Target, a sequence from Bacteroidota DNA topoisomerase IV: MKQSIKLLIATIIIGIFSSWTNKTTNECHILHKGTFKYGDSETEIIVKIKGKKHTEYHNDKKYVIESKLEWVNDCEYNMTMKKVTIPDFPYGPGDVMNVKIKRVEGKEIYYTSTVKGQSWNGKLIKIG

Starting binder, a nanobody numbered sequentially along its chain: QVQLVESGGGLVQPGGSLRLSCAASGIIFRIDIMGWYRQAPGKQRELVARSTRGGSTEYADSVKGRFTISRDNDKSTVYLQMNSLKPEDTAVYYCNIEYRYSELFPPVTSWGQGTQVTVSS

Modelled complex:
Amino acid sequence: MKQSIKLLIATIIIGIFSSWTNKTTNECHILHKGTFKYGDSETEIIVKIKGKKHTEYHNDKKYVIESKLEWVNDCEYNMTMKKVTIPDFPYGPGDVMNVKIKRVEGKEIYYTSTVKGQSWNGKLIKIG
Amino acid sequence: QVQLVESGGGLVQPGGSLRLSCAASGIIFRIDIMGWYRQAPGKQRELVARSTRGGSTEYADSVKGRFTISRDNDKSTVYLQMNSLKPEDTAVYYCNIEYRYSELFPPVTSWGQGTQVTVSS
């Protein structure tokens, strides 16, 4: 009786955990490819993700940030900046940013970015 | 590259008024905070007033009721209306902004060159 109850409880807990983990991982795939924007801003920035390429277009593509994108897991990536055409930008080629997806709500992706030991929360909106 | 252009400083009698302005230009995604700091000789730089993008304001206790901060987001410009000026208000006044290149990157701070305000007794 007691041994069978412990096994049932352990099985239920494992099953619930596995289902919960798998659902969260699937939702992060929304960020793996597409076109995105940020929220409220003076100027609009367009973000494109395709394959191992992450591109931010600023000021109607006048300026760009191009990065190599490497997924650590379905919900976390590192991007290594390769080309930055924004004058006096504080980051440049070789700098690495880590991005962890915190949650996904429809087309809105909430994340934490970390660069040079500093972390910030943000939101991307999938638009294409 | 971001440039901050300050104006409106000068010499004024006690009880007088001055209006400072600071316009930000350059490649800016979003300006989160605009504000004014001041530094008198031999003192540390101190907050005078600041305003968030949403319109929330903060003032140093020593200037409440006399100074008013305002901003024009369309022009990326912040103002400081300084009324009932006192000799203690004599300082170099610095424009300060906290802005972002994108929401992915941390905010960046920029300072103006400063404008002298002198209240002669």
């Amino acid at each position: 009786m007691k041994q069978s109850i412990k096994l049932l409880i352990a099985t239920i807990i494992i099953g619930i955990f596995s289902s919960w983990t798998n659902k969260t991982t699937n939702e992060c795939h929304i960020l793996h490819k597409g076109t995105f924007k940020y929220g409220d801003s003076e100027t609009e920035i367009i973000v494109k993700i395709k394959g191992k390429k992450h591109t931010e277009y600023h000021n109607d593509k006048k300026y760009v940030i191009e990065s190599k994108l490497e997924w650590v897991n379905d919900c976390e990536y590192n991007m290594t900046m390769k080309k930055v055409t924004i004058p006096d930008f504080p980051y440049g080629p070789g700098d690495v940013m880590n991005v962890k997806i915190k949650r996904v709500e429809g087309k809105e992706i909430y994340y934490t970015s970390t660069v040079k030991g500093q972390s910030w929360n943000g939101k991307l909106i999938k638009i294409g | 590259q971001v440039q901050l252009v300050e104006s409106g400083g000068g010499l004024v009698q006690p009880g007088g008024s001055l209006r400072l302005s600071c316009a930000a230009s350059g490649i800016i995604f979003r300006i989160d905070i605009m504000g004014w700091y001041r530094q008198a000789p031999g003192k540390q730089r101190e907050l005078v007033a600041r305003s968030t993008r949403g319109g929330s304001t903060e003032y140093a206790d020593s200037v409440k009721g006399r100074f008013t901060i305002s901003r024009d987001n369309d022009k990326s410009t912040v103002y400081l209306q300084m009324n009932s000026l006192k000799p203690e208000d004599t300082a170099v006044y610095y424009c300060n902004i906290e802005y972002r290149y994108s929401e992915l990157f941390p905010p960046v701070t920029s300072w103006g060159q400063g404008t002298q305000v002198t209240v002669s007794s």

The site is a set of target strands and their neighbouring loops. The binder's CDR3 lies across the strands, setting L104 and F105 into a hydrophobic patch that includes the target's M79, M81, M97 and Y111. CDR1 reaches the target loops around S41 and P87, while R53 of CDR2 forms salt bridges with the target's D40 and E42. All structures and binding effects here are computed rather than measured, so they may be mistaken. Each variant is compared with the baseline, the best design up to that point.

With S102I in CDR3, computed binding goes down sharply. The serine rests against the target's Y38 and donates a hydrogen bond to its E56, whereas the isoleucine variant cannot be placed reliably on the target. A branched hydrocarbon probably suits neither the space nor the nearby carboxylate.

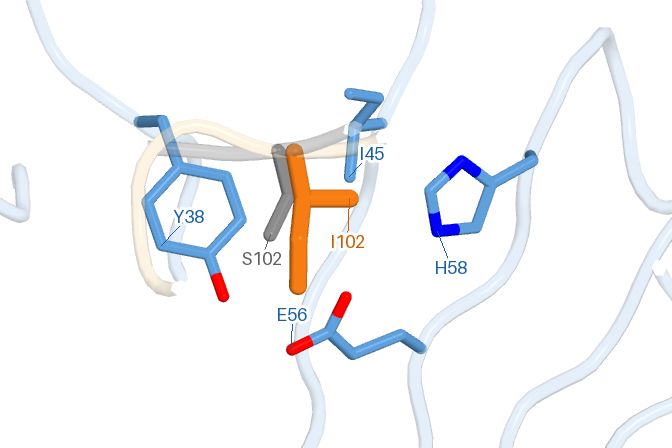
The S102I swap near target Y38, I45, E56 and H58, with the old side chain gray, the new one orange and target residues blue. Here and below, any dashes link polar atoms that lie close in one sampled model; only those that persist from model to model count as bonds in the text.

V108A, further along CDR3, leaves computed binding essentially level. The valine only grazes the target's P90, and alanine has no lasting contact, so there seems to be little to lose here. The baseline keeps valine.

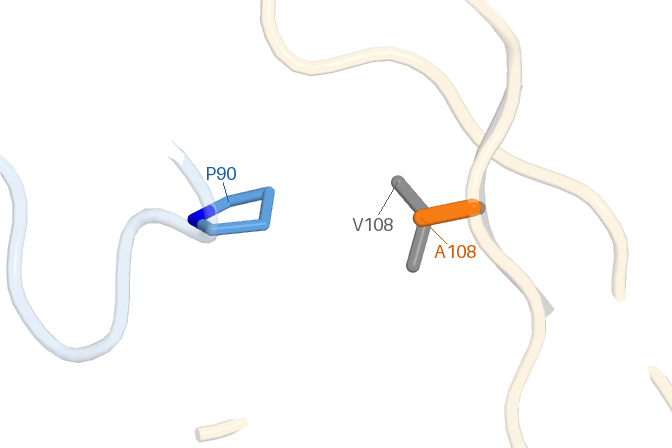
The V108A swap beside target P90.

Computed binding goes up with R100L, also in CDR3. The arginine merely brushes the target's W120 and N121, while leucine settles against W120, and the backbone of binder E103 gains a hydrogen bond to that same tryptophan. A compact nonpolar side chain plausibly makes a better partner for the indole than a long, flexible, charged one. This variant becomes the baseline.

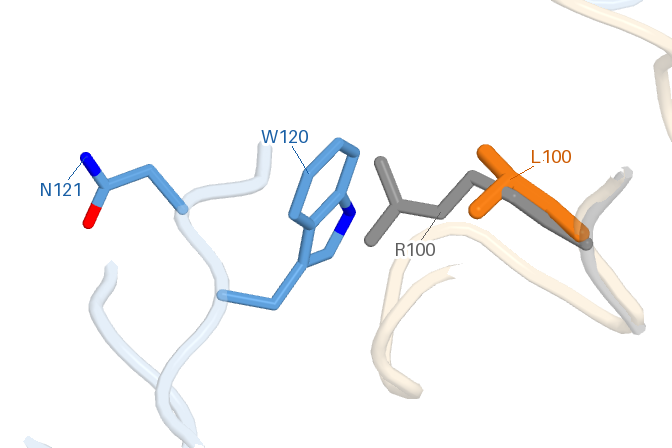
The R100L swap with target W120 and N121.

When E103P is made in CDR3, computed binding goes down. Proline preserves the contact with the target's Y38 and the backbone hydrogen bonds to its Y111 and W120, and even reaches its I45. The pose shifts, however, and binder I27 leaves the target's Y63, I86 and P87, with binder I28 partly taking over. The rigid ring may alter the loop enough to move the whole nanobody.

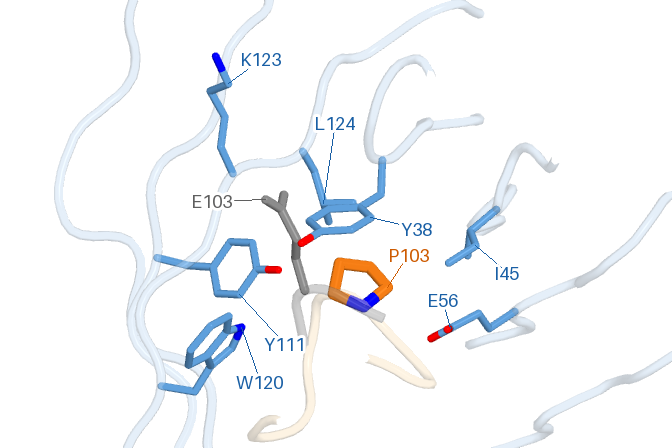
The E103P swap among target Y38, I45, Y111 and W120.

The CDR3 swap F105W lowers computed binding. Phenylalanine sits in a pocket formed by the target's I65, M81, F89, Y91 and M97. Tryptophan keeps these neighbours, adds the target's M79 and hydrogen-bonds to its E56, although binder Q1 and R30 lose contacts elsewhere. The local gains do not explain the decline; perhaps the larger ring fits only at some cost to the rest of the interface.

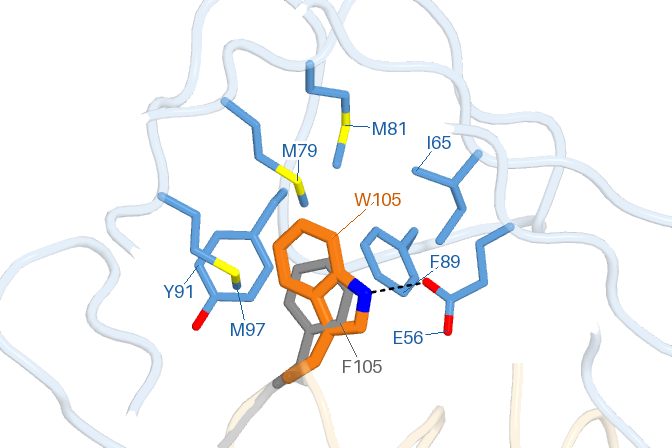
The F105W swap amid target E56, I65, M79, M81, F89, Y91 and M97.

In CDR1, F29S sends computed binding up. The phenylalanine lies against the target's Y38, S41 and I45. Serine gives up that packing for a hydrogen bond to the target's S41 and backbone pairing with its E42. Binder R30 also comes to rest on the target's D40, and binder Q1 pairs with the backbone of its P87. A small polar residue probably lets CDR1 nestle against this polar, acidic loop. The swap joins R100L in the baseline.

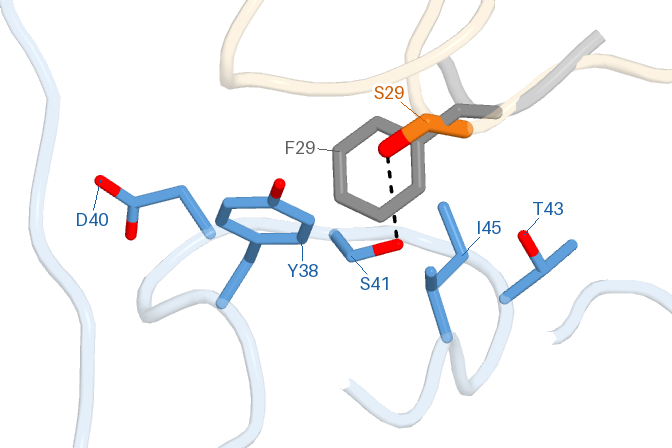
The F29S swap near target Y38, D40, S41, T43 and I45.

For Y101W in CDR3, computed binding goes down. Tryptophan covers the target's I86, F89 and P90, as tyrosine does, and extends to its D88. Meanwhile binder F105 loses touch with the target's I65, which suggests that the wider ring disturbs the seating of the pocket next door.

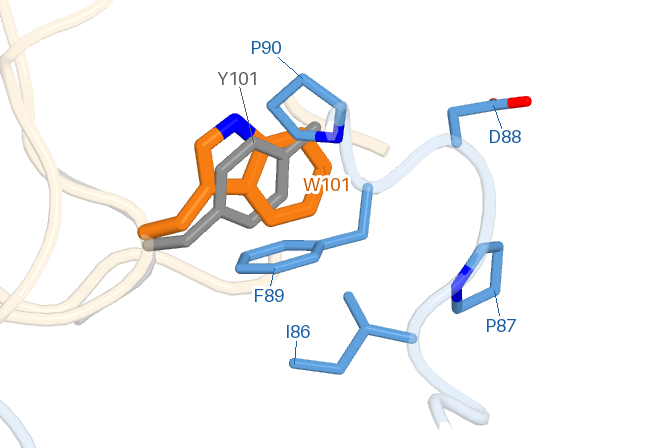
The Y101W swap along target I86, P87, D88, F89 and P90.

F105M brings a steep fall in computed binding. No dependable pose emerges, so there are no new contacts to compare with those phenylalanine makes in its pocket. Methionine is hydrophobic but flexible and lacks a flat aromatic face. Taken with the tryptophan result, this suggests a pocket that selects for shape and size as well as nonpolar character.

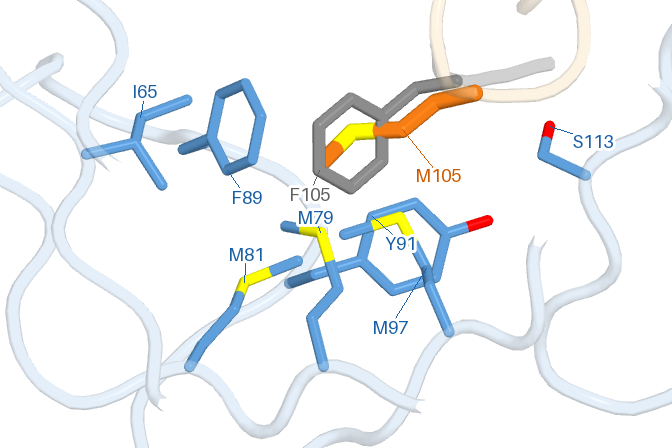
The F105M swap with target I65, M79, M81, F89, Y91 and M97.

With Y101R, computed binding drops a long way. Arginine still lies along the target's F89 and P90 but no longer meets its I86, and binder Q1, S102 and E103 each lose a hydrogen bond. A slender, charged side chain is probably a poor cover for this nonpolar stretch of loop, where tyrosine appears to have the best proportions of the residues tried.

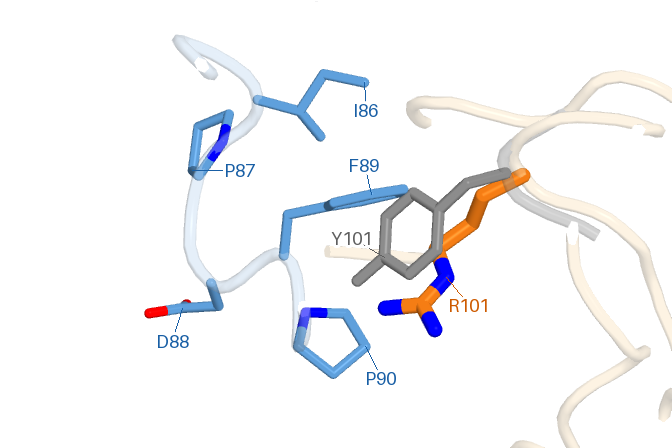
The Y101R swap beside target I86, D88, F89 and P90.

Computed binding goes down markedly for L100Y. Tyrosine stays against the target's W120, as leucine does, and adds a hydrogen bond to it. Yet binder E103 loses its hold on the target's D40, and binder Q1 loses its packing against the target's P87. The bulkier ring may push CDR3 out of position, leaving leucine preferable to both longer side chains seen here.

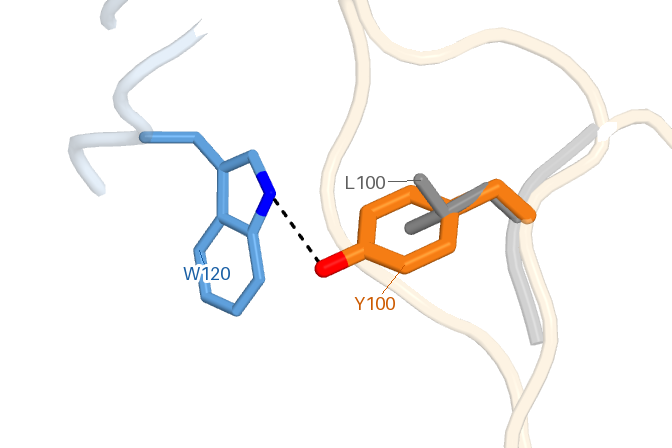
The L100Y swap next to target W120.

The CDR1 swap I28Q takes computed binding far below the baseline. Isoleucine contributes a backbone hydrogen bond to the target's T43. Glutamine loses that bond and leans on the target's Y63, which binder I27 no longer reaches, while binder Q1 lets go of the target's P87. The branched isoleucine may matter chiefly by holding CDR1 in shape.

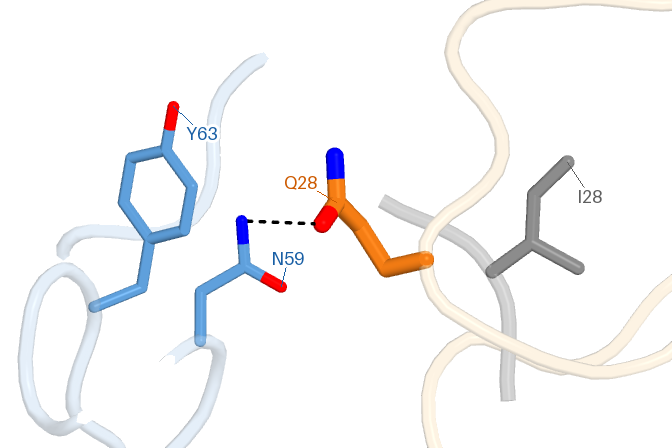
The I28Q swap near target N59 and Y63.

Under L104V in CDR3, computed binding goes down heavily. Leucine spans the target's Y38, M79, M97 and Y111, but of these valine reaches only M79. The backbone hydrogen bond to the target's S113 survives, so the likely cost is hydrophobic space left unfilled by the shorter side chain.

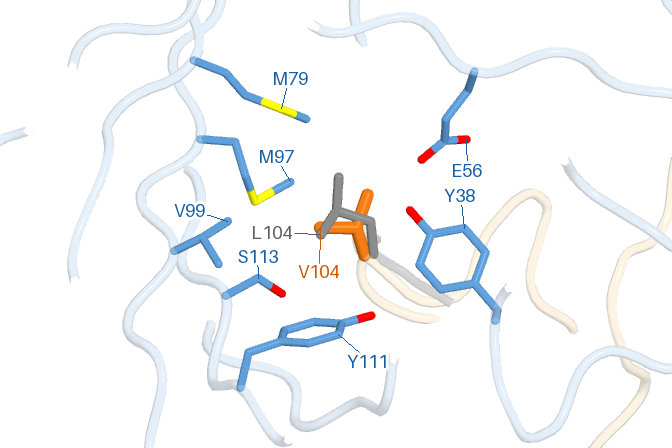
The L104V swap among target Y38, M79, M97, Y111 and S113.

At the same position, L104Y reduces computed binding. Tyrosine retains leucine's partners, adds the target's V99 and H54, and hydrogen-bonds to H54 and to the target's Y77. However, binder E103 loses its backbone bond to the target's W120, and binder P106 parts from the target's V115. Overfilling this space seems to unsettle the surrounding loop, though it costs less than underfilling it.

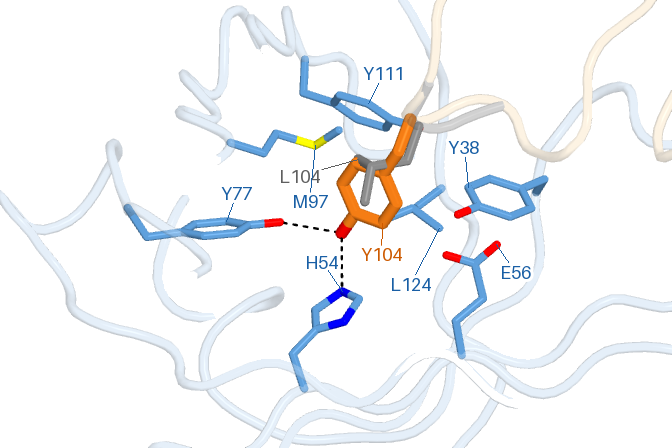
The L104Y swap with target Y38, H54, Y77, M97 and Y111.

Computed binding hardly moves with I27L in CDR1. Leucine keeps the target's Y63 and P87 but not its I86, and the backbone hydrogen bonds from binder Q1 and I28 lapse. These losses have no clear effect, and the position appears to accept either aliphatic shape. Isoleucine stays in the baseline.

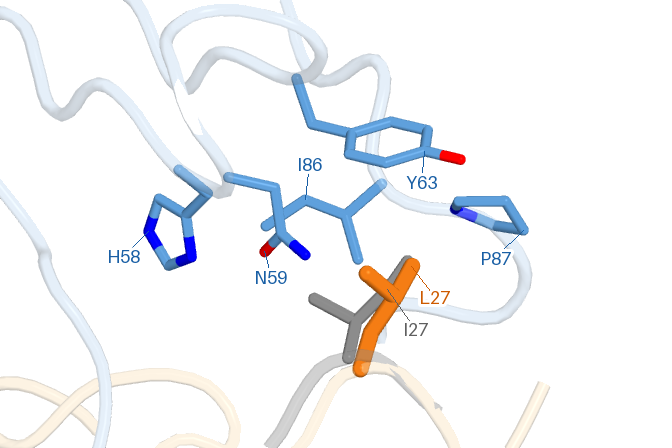
The I27L swap near target Y63, I86 and P87.

The charge reversal E103K drives computed binding far down. In the baseline, the glutamate lies close to the like-charged target D40, but it also accepts hydrogen bonds from the target backbone at D40 and S41. Lysine loses these, forms no salt bridge in return, and keeps only the contact with target Y38 and the backbone bonds to target Y111 and W120. Binder I27 also slips off the target's Y63 and I86. The carboxylate's fit to the loop backbone, which neither lysine nor proline can reproduce, probably outweighs the repulsion.

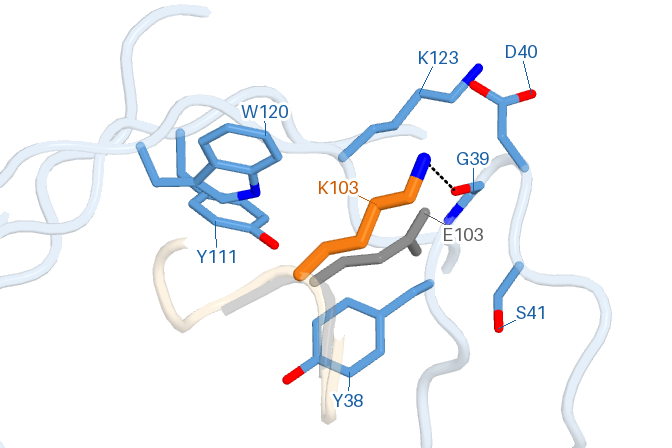
The E103K swap with target Y38, D40, S41, Y111 and W120.

The best design overall carries R100L and F29S. Its computed binding is far above that of the starting nanobody, though its modelled interface is only moderately certain.

Best design: QVQLVESGGGLVQPGGSLRLSCAASGIISRIDIMGWYRQAPGKQRELVARSTRGGSTEYADSVKGRFTISRDNDKSTVYLQMNSLKPEDTAVYYCNIEYLYSELFPPVTSWGQGTQVTVSS

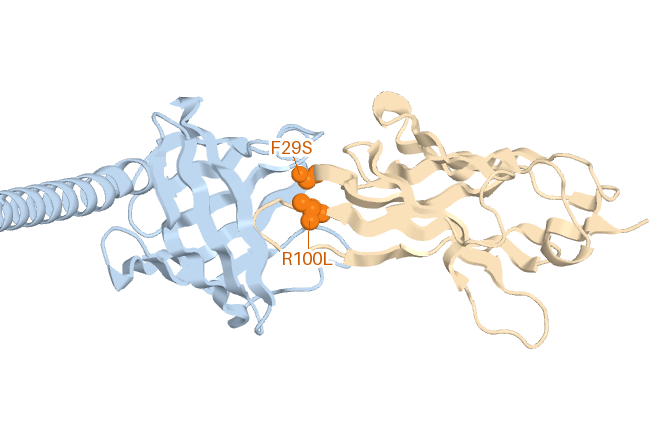
The whole final complex, with the target pale blue, the binder pale orange and the side chains that differ from the start as orange spheres.

For this target, the predictions favor a closely fitted CDR3. Binder L104 and F105 carry its hydrophobic core, with leucine against the target's M79, M97 and Y111 and phenylalanine in the pocket lined by its I65, M81, F89 and Y91. On the flanks, they favor leucine at binder position 100 against target W120 and tyrosine at 101 over target I86, F89 and P90. The polar positions call for hydrogen-bonding side chains: serine at binder 102 for target Y38 and E56, glutamate at 103 for the backbone of target D40 and S41, and serine at 29 for that same loop. Isoleucine is preferred to glutamine at binder 28, while positions 27 and 108 tolerate the conservative swaps tried.

The predictions weigh against larger rings at binder 100, 101, 104 and 105, even when they add contacts, and against valine at 104 or methionine at 105. They also disfavor isoleucine at 102, proline at 103, and positive charge at 101 or 103, despite the acidic target residues nearby.